Editing a minibinder against YwpF

The target is the YwpF protein from Caldibacillus debilis.

Target sequence: MKTFKLADFQLIGEDGLTPVPFEDGLAINQENEENTWLIEIFLKKTDAERFRLANKDEIFRVQAIITKRENDPAYFSVKLVSYTEMDDFATVLFRGKLSGSRNYYAVSLLECLLNQNLQGEELLEAFKEGMKKKLAVRAPRSED

Starting binder sequence: MSKKQKKFIELAEKIEKETKKDLRNLIERFEERGDLSALMVQRKLEYLGVEPKYIKKLVKIVEQ

Backbone model:
């Protein structure tokens, strides 16, 4: 079992990446036969509302930065295992799999768009926009 | 279990006996997960009314 500090945690969805602010977080490689990971975040209740309302079987597609902010993203497909409140804070635990594919964002975006019943040119344009949003977040700006 | 897990659980069980504070939830979490957020452990122990000297010791193990 290997534990890593979580530097960033973002949800992949139809609008691209949605950052999830947190106070502290861990990514835990369980090193079991199933190759499962745990992700734990400790955050303000106001930032955890999405997870408080989550469905039991809901799958979260995650882009995370592990250890150092400058590291390449790691991608996870996880389910919520527990949500626990304490005063103004919450602890959220996820369990699932690390993806080895750099295409994970693109595939996750496409899946989200297909679930909206987009087809043809509407699907293509929405996909292009979602891919642009990812690039704009990472690209340095020289001018507007 | 890892050395870190054994240390945390042994100390937490001793503190539970001495203070009569219920630490079973933290012990079970640490046993299942192998590690926990240091900040979460600190806030949980403060909420339970555990004395600062014991909080420091448990958090130090988590931070190792």

All structures and all effects of sequence changes here are computed predictions, not measurements.

Today's first mutant changes the binder's asparagine 25 to glutamate, arginine 33 to alanine and leucine 39 to lysine. Predicted call: enhances binding. The starting binder has no reliable placement, but now Glu25 hydrogen-bonds to target Thr84, Ala33 rests on target Leu93, and Lys39 lies against target Glu23 and Asp24, with a backbone hydrogen bond to the latter. A small side chain plausibly suits the leucine, and a positive one the acidic pair. This becomes the working design.

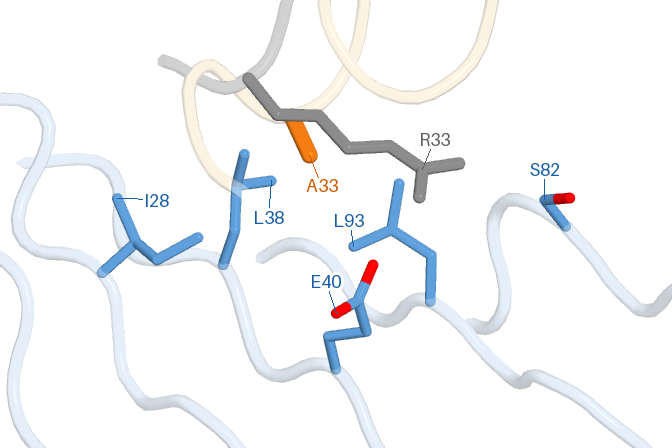
Arginine 33 to alanine near target Leu38 and Leu93, with the old side chain gray, the new one orange and target residues blue. Dashes in these pictures mark polar contacts in a single prediction; some don't hold up in repeat predictions, and the text doesn't count them.

If glutamate 32 to leucine and alanine 38 to proline are tested, they are expected to come out ahead of the working design. Position 32 still meets target Leu93, now with a hydrophobic side chain that probably suits it better. Position 38 only grazes target Asp24 either way, while binder Ser37 moves its hydrogen bond from target Asp24 to Glu40. Both edits are kept.

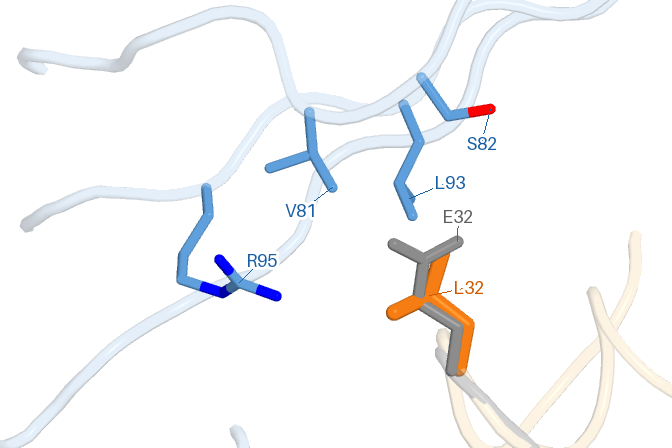
Glutamate 32 to leucine beside target Val81, Leu93 and Arg95.

The binder bearing leucine 32 to tryptophan and glycine 34 to arginine is predicted to stick far worse than the working design. It finds no dependable pose. Tryptophan may be too bulky beside target Leu93, or the loop may need the flexibility of glycine, which hardly contacts the target. Neither edit stays.

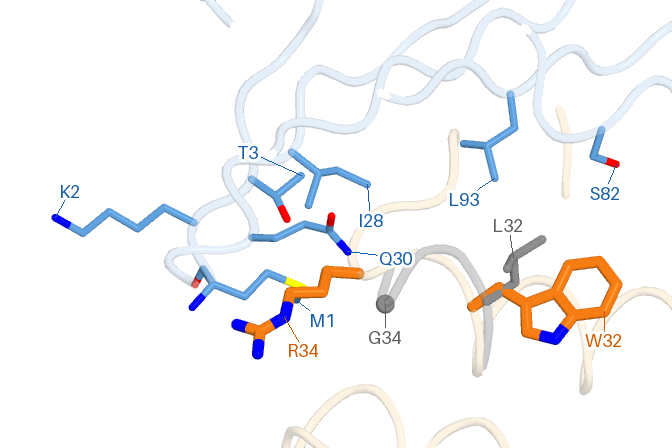
Leucine 32 to tryptophan and glycine 34 to arginine, overlaid on the earlier pose near target Met1 and Leu93.

Next come isoleucine 15 to threonine, aspartate 35 to asparagine and arginine 43 to glutamate. Predicted call: greatly reduces binding. Position 15 has no lasting target contact, and Asn35 preserves the contacts with target Thr3 and Leu26. Glu43 keeps target Phe42 but loses Phe89, and binder Arg29 loses its hydrogen bond to target Thr84. A negative charge may be unwelcome on this acid-rich face. The mutant is dropped.

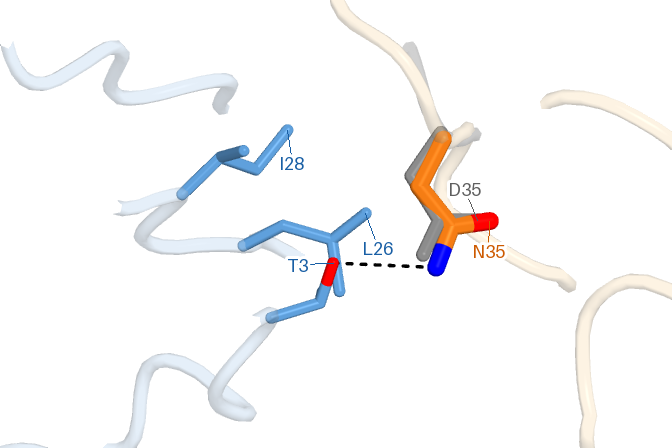
Aspartate 35 to asparagine beside target Thr3, Leu26 and Ile28.

A mutant with aspartate 35 to asparagine, methionine 40 to threonine and lysine 44 to tyrosine is expected to finish ahead of the working design. Asn35 still hydrogen-bonds to target Thr3. Binder Thr40 gives up target Phe42 but hydrogen-bonds to target Glu40. Tyr44 covers target Thr84 as well as Met86, so its broad ring may help, though no edit is isolated. All three carry forward.

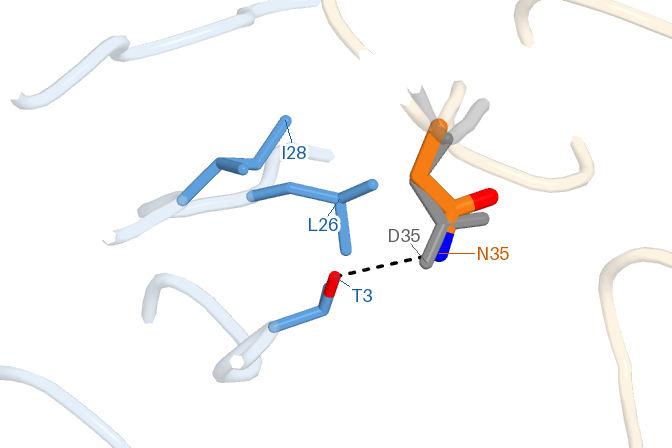
Aspartate 35 to asparagine, with target Thr3, Leu26 and Ile28.

With alanine 33 to leucine and proline 38 to alanine, the binder is predicted to hold far less well than the working design. Leu33 adds target Leu38 to its contacts, but binder Leu32 comes off target Leu93 and Asn35 loses its bond to target Thr3. Position 38 remains peripheral. The larger residue at 33 may wedge its neighbors away, and both edits are discarded.

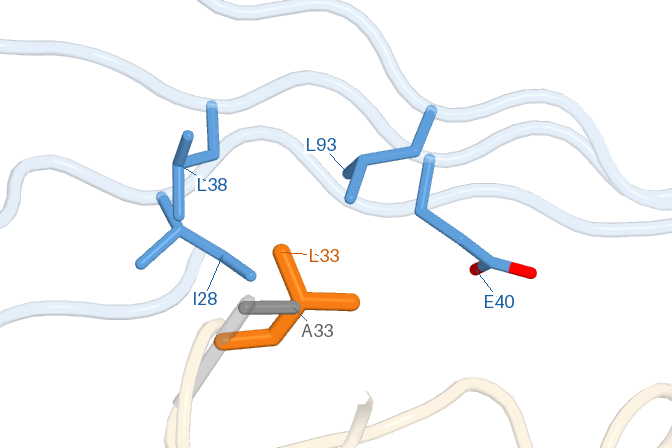
Alanine 33 to leucine among target Ile28, Leu38 and Leu93.

Now up are asparagine 35 to glycine, lysine 39 to alanine and arginine 43 to glutamine. Predicted call: reduces binding. Gly35 loses the hydrogen bond to target Thr3, and Ala39 no longer reaches target Glu23. Gln43 adds packing on target Met86 and a hydrogen bond to its backbone, apparently too little to compensate. The working design stands.

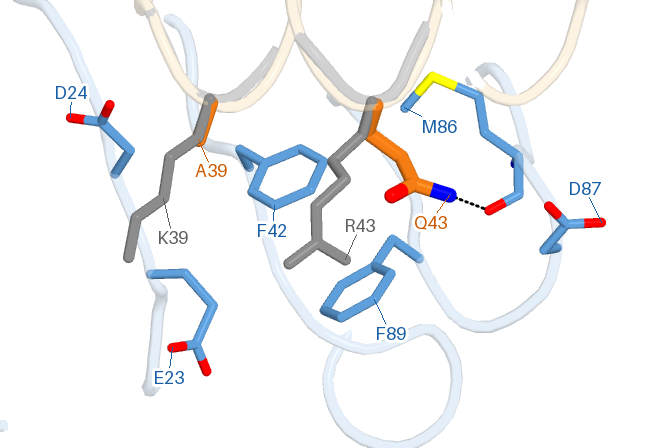
Arginine 43 to glutamine and lysine 39 to alanine near target Glu23, Asp24, Phe42 and Met86.

If leucine 32 to valine, asparagine 35 to leucine and leucine 36 to phenylalanine are tested, the prediction puts them far behind the working design. The shorter Val32 loses target Leu93, and the Leu35 side chain cannot hydrogen-bond to target Thr3. Phe36 still lies against target Glu40, so the first two changes seem likelier causes. None is kept.

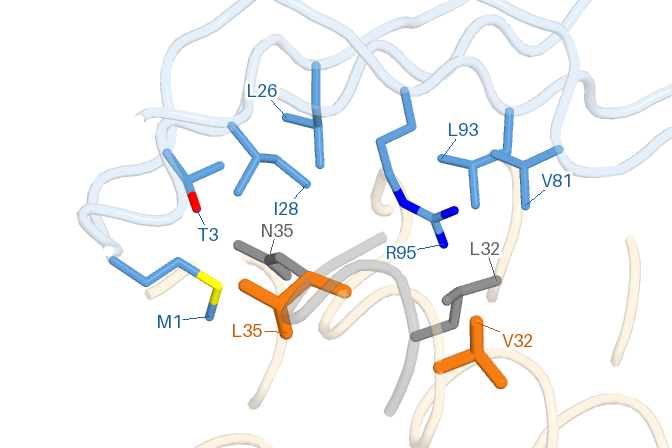
Asparagine 35 to leucine and leucine 32 to valine near target Thr3, Leu93 and Arg95.

The binder bearing alanine 33 to glycine, asparagine 35 to methionine and threonine 40 to methionine is modelled as sticking much more weakly than the working design. Gly33 loses target Leu93, Met35 leaves target Thr3 and Leu26, and binder Ser37 loses its backbone hydrogen bond to target Glu40. Met40 spreads over target Asp24, Gly25, Leu26 and Phe42, suggesting a shifted fit. The mutant is set aside.

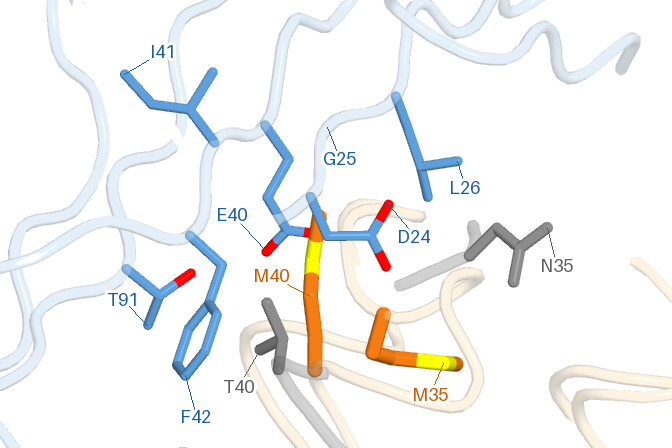
Threonine 40 to methionine and asparagine 35 to methionine near target Leu26, Glu40 and Phe42.

The next look is at arginine 29 to glutamine, serine 37 to threonine and tyrosine 47 to phenylalanine. Predicted call: sharply reduces binding. The edited positions keep most of their partners, including target Ser82 and Thr84 for Gln29. Elsewhere, binder Leu32 loses target Leu93 and Lys39 its backbone bond to target Asp24. These contacts do not readily explain so large a drop. The edits are left behind.

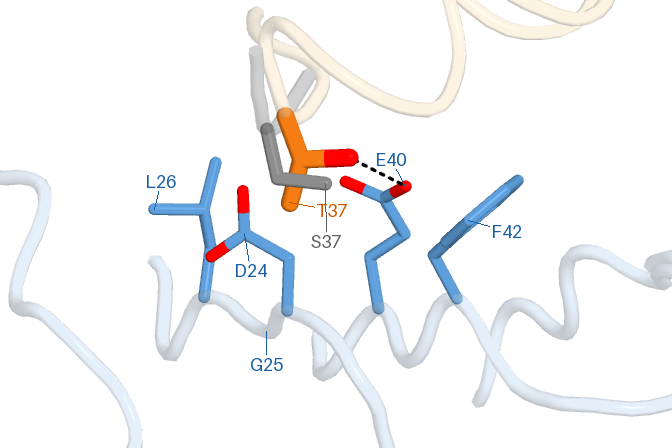
Serine 37 to threonine beside target Asp24, Leu26 and Glu40.

Tested together, glutamine 42 to glutamate and glutamate 46 to lysine are expected to come out about level with the working design. Neither binder position holds a consistent target contact before or after, which probably explains why their charges matter little. The working design is unchanged.

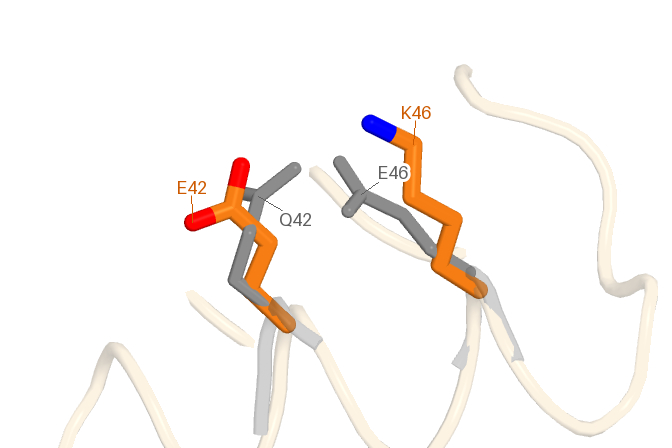
Glutamine 42 to glutamate and glutamate 46 to lysine, with no target residue near enough to draw.

Carrying arginine 29 to glycine and leucine 36 to phenylalanine, the binder is predicted to stick far worse than the working design. No reliable placement emerges. Glycine removes the side chain that hydrogen-bonds to target Ser82 and Thr84 and may loosen the second helix, while phenylalanine could crowd target Glu40. Both are dropped.

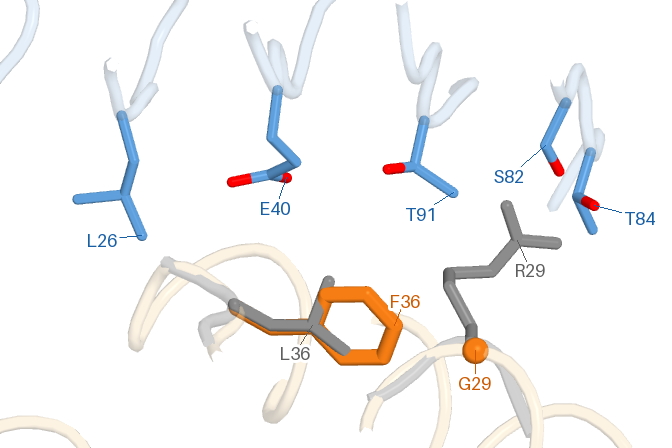
Arginine 29 to glycine and leucine 36 to phenylalanine, overlaid on the earlier pose near target Glu40, Ser82 and Thr84.

On to leucine 32 to lysine, asparagine 35 to serine and threonine 40 to glutamate. Predicted call: greatly reduces binding. The pose is uncertain, so any explanation rests on the old contacts. Lysine would bring charge to target Leu93, serine might fall short of target Thr3, and the new glutamate could repel the target's own Glu40. Nothing carries forward.

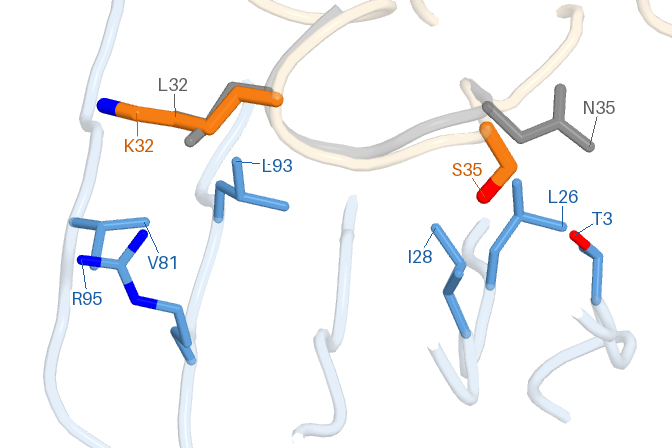
Leucine 32 to lysine and asparagine 35 to serine, overlaid on the earlier pose near target Thr3 and Leu93.

If leucine 32 to phenylalanine, leucine 36 to threonine and tyrosine 44 to lysine are tested, they are expected to trail the working design by a wide margin. Phe32 reaches target Leu38, Val81 and Leu93, and Thr36 hydrogen-bonds to target Glu40. However, binder Ala33 loses target Leu93, while position 44 loses its packing and Arg29 its hydrogen bond at target Thr84. The new contacts seem a poor trade, and the mutant is discarded.

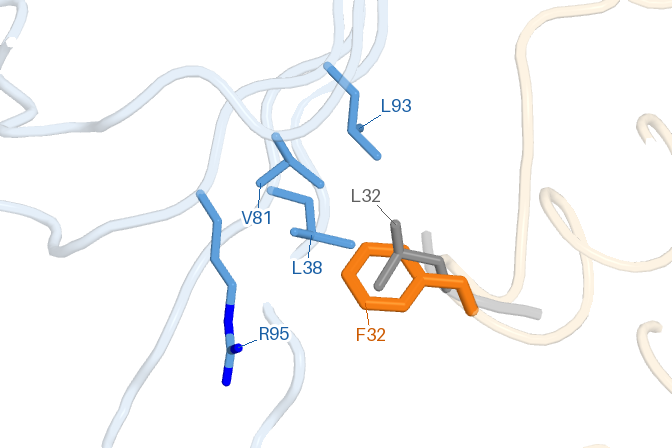
Leucine 32 to phenylalanine among target Leu38, Val81 and Leu93.

The binder with arginine 29 to leucine, leucine 36 to valine and arginine 43 to leucine has far weaker predicted binding than the working design. It does not settle convincingly anywhere. Leucine at 29 cannot supply the hydrogen bonds to target Ser82 and Thr84, and removing both arginines may lessen attraction to this acidic face. The working design stays.

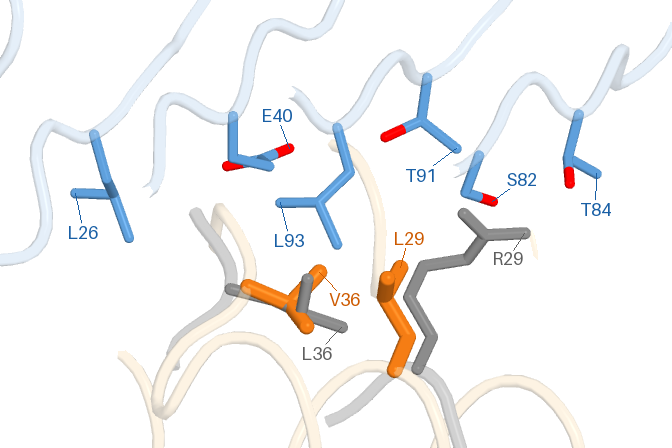
Arginine 29 to leucine and leucine 36 to valine, overlaid on the earlier pose near target Glu40, Ser82 and Thr84.

Next are alanine 33 to arginine, lysine 39 to valine and valine 59 to isoleucine. Predicted call: strongly reduces binding. Like the starting binder, which also has Arg33, this mutant lacks a trustworthy pose. Arginine may not fit against target Leu93, and valine removes a positive charge beside target Glu23 and Asp24. Binder Val59 has no regular target contact to lose. All three are dropped.

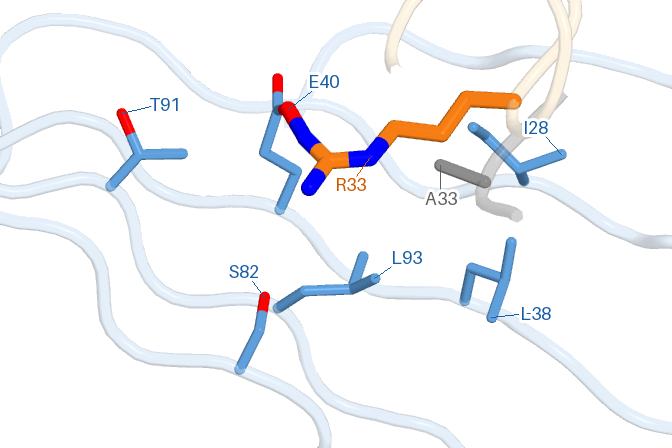
Alanine 33 to arginine near target Leu38, Glu40 and Leu93.

A mutant with arginine 29 to asparagine, threonine 40 to methionine and arginine 43 to tyrosine is expected to come out ahead of the working design. Asn29 keeps the hydrogen bonds to target Ser82 and Thr84. Met40 trades the bond to target Glu40 for packing on target Phe42 and Met86, and Tyr43 adds target Met86 to Phe42 and Phe89. Fuller cover of this hydrophobic patch plausibly helps, as may a new backbone hydrogen bond between binder Ala33 and target Gln30. All three edits are kept.

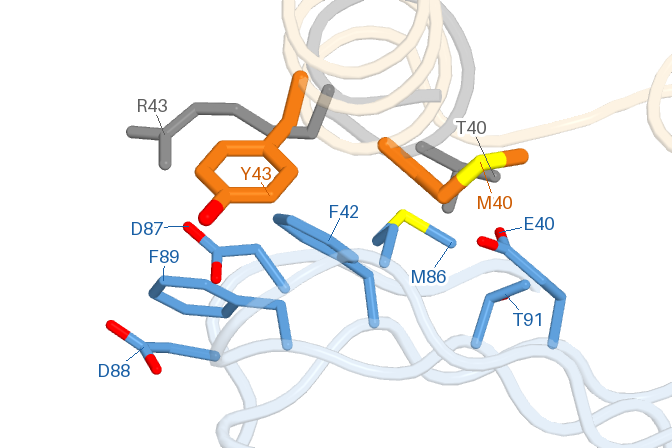
Arginine 43 to tyrosine and threonine 40 to methionine near target Phe42, Met86, Phe89 and Thr91.

The binder bearing glutamate 25 to leucine, leucine 32 to aspartate and asparagine 35 to tyrosine is predicted to stick far worse than the working design. Its placement becomes unreliable. Leu25 cannot keep the side-chain hydrogen bond to target Thr84, Asp32 would set a charge against target Val81 and Leu93, and Tyr35 may be too large beside target Thr3. None is retained.

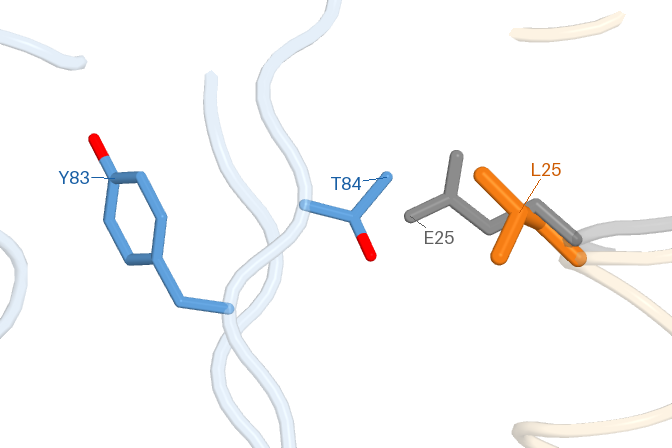
Glutamate 25 to leucine, overlaid on the earlier pose beside target Tyr83 and Thr84.

Attention turns to asparagine 29 to tyrosine, alanine 33 to arginine and tyrosine 43 to valine. Predicted call: greatly reduces binding. The binder moves to another surface, where Tyr29 and Arg33 engage target Glu111 and Val43 meets target Leu110, Leu123, Leu124 and Phe127. Bulk at 29 and 33, with less reach at 43, probably spoils the original fit. The mutant is set aside.

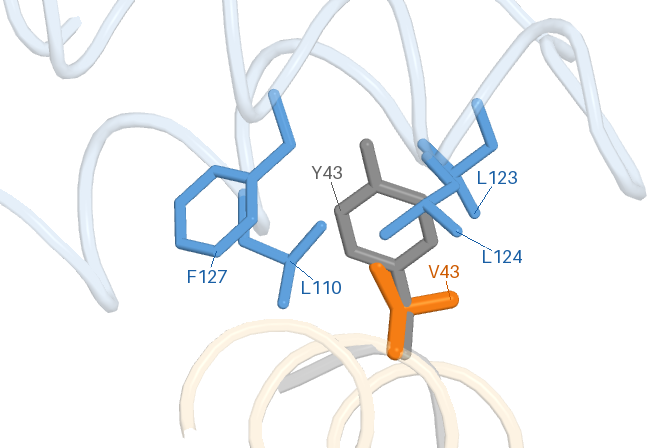
Tyrosine 43 to valine near target Leu110, Leu123, Leu124 and Phe127, with the earlier binder overlaid on the mutant's pose.

The best design overall is the working design that gains Asn29, Met40 and Tyr43 while retaining Glu25, Leu32, Ala33, Asn35, Pro38, Lys39 and Tyr44. Its Met40 is a return to the starting residue. It is predicted to bind far better than the start, with a confidently modelled interface.

Final binder sequence: MSKKQKKFIELAEKIEKETKKDLRELIENFELAGNLSPKMVQYYLEYLGVEPKYIKKLVKIVEQ

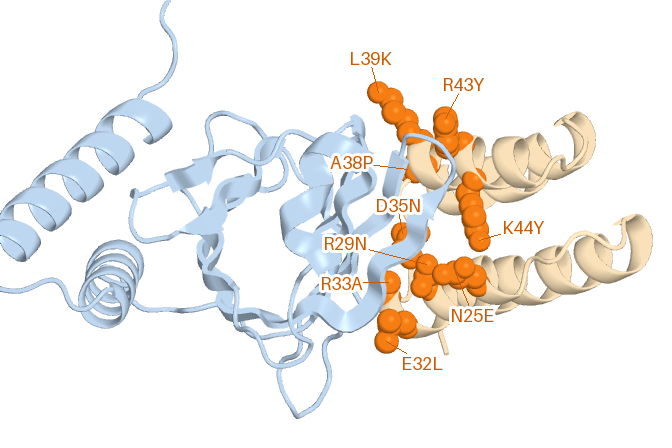
The whole final complex, with the target pale blue, the binder pale orange and side chains that differ from the start as orange spheres.

The predictions favor a binder that lays its second and third helices, and the loop between them, across the target's strands. Because the edits come in groups, each positional preference is an inference. On the second helix, the favored residues are hydrogen-bonding ones at 25 and 29, facing target Thr84 and Ser82, with a medium-sized hydrophobic leucine at 32 and a small alanine at 33 against target Leu93. In the loop, they are glycine at 34, asparagine or aspartate at 35 for target Thr3, and Leu36 and Ser37 at target Glu40.

On the third helix, the predictions favor lysine at 39 beside target Asp24, then methionine at 40 and tyrosines at 43, 44 and 47 over the patch formed by target Phe42, Met86 and Phe89. Threonine also serves at 40, so that choice seems to depend on its neighbors. They disfavor mutants that enlarge position 33, put charge or an aromatic ring at 32, remove the short polar side chain at 35 or the hydrogen bonds at 29, or bring glutamate to 40 or 43. Added contacts appear to be worth little when they displace the ones around them.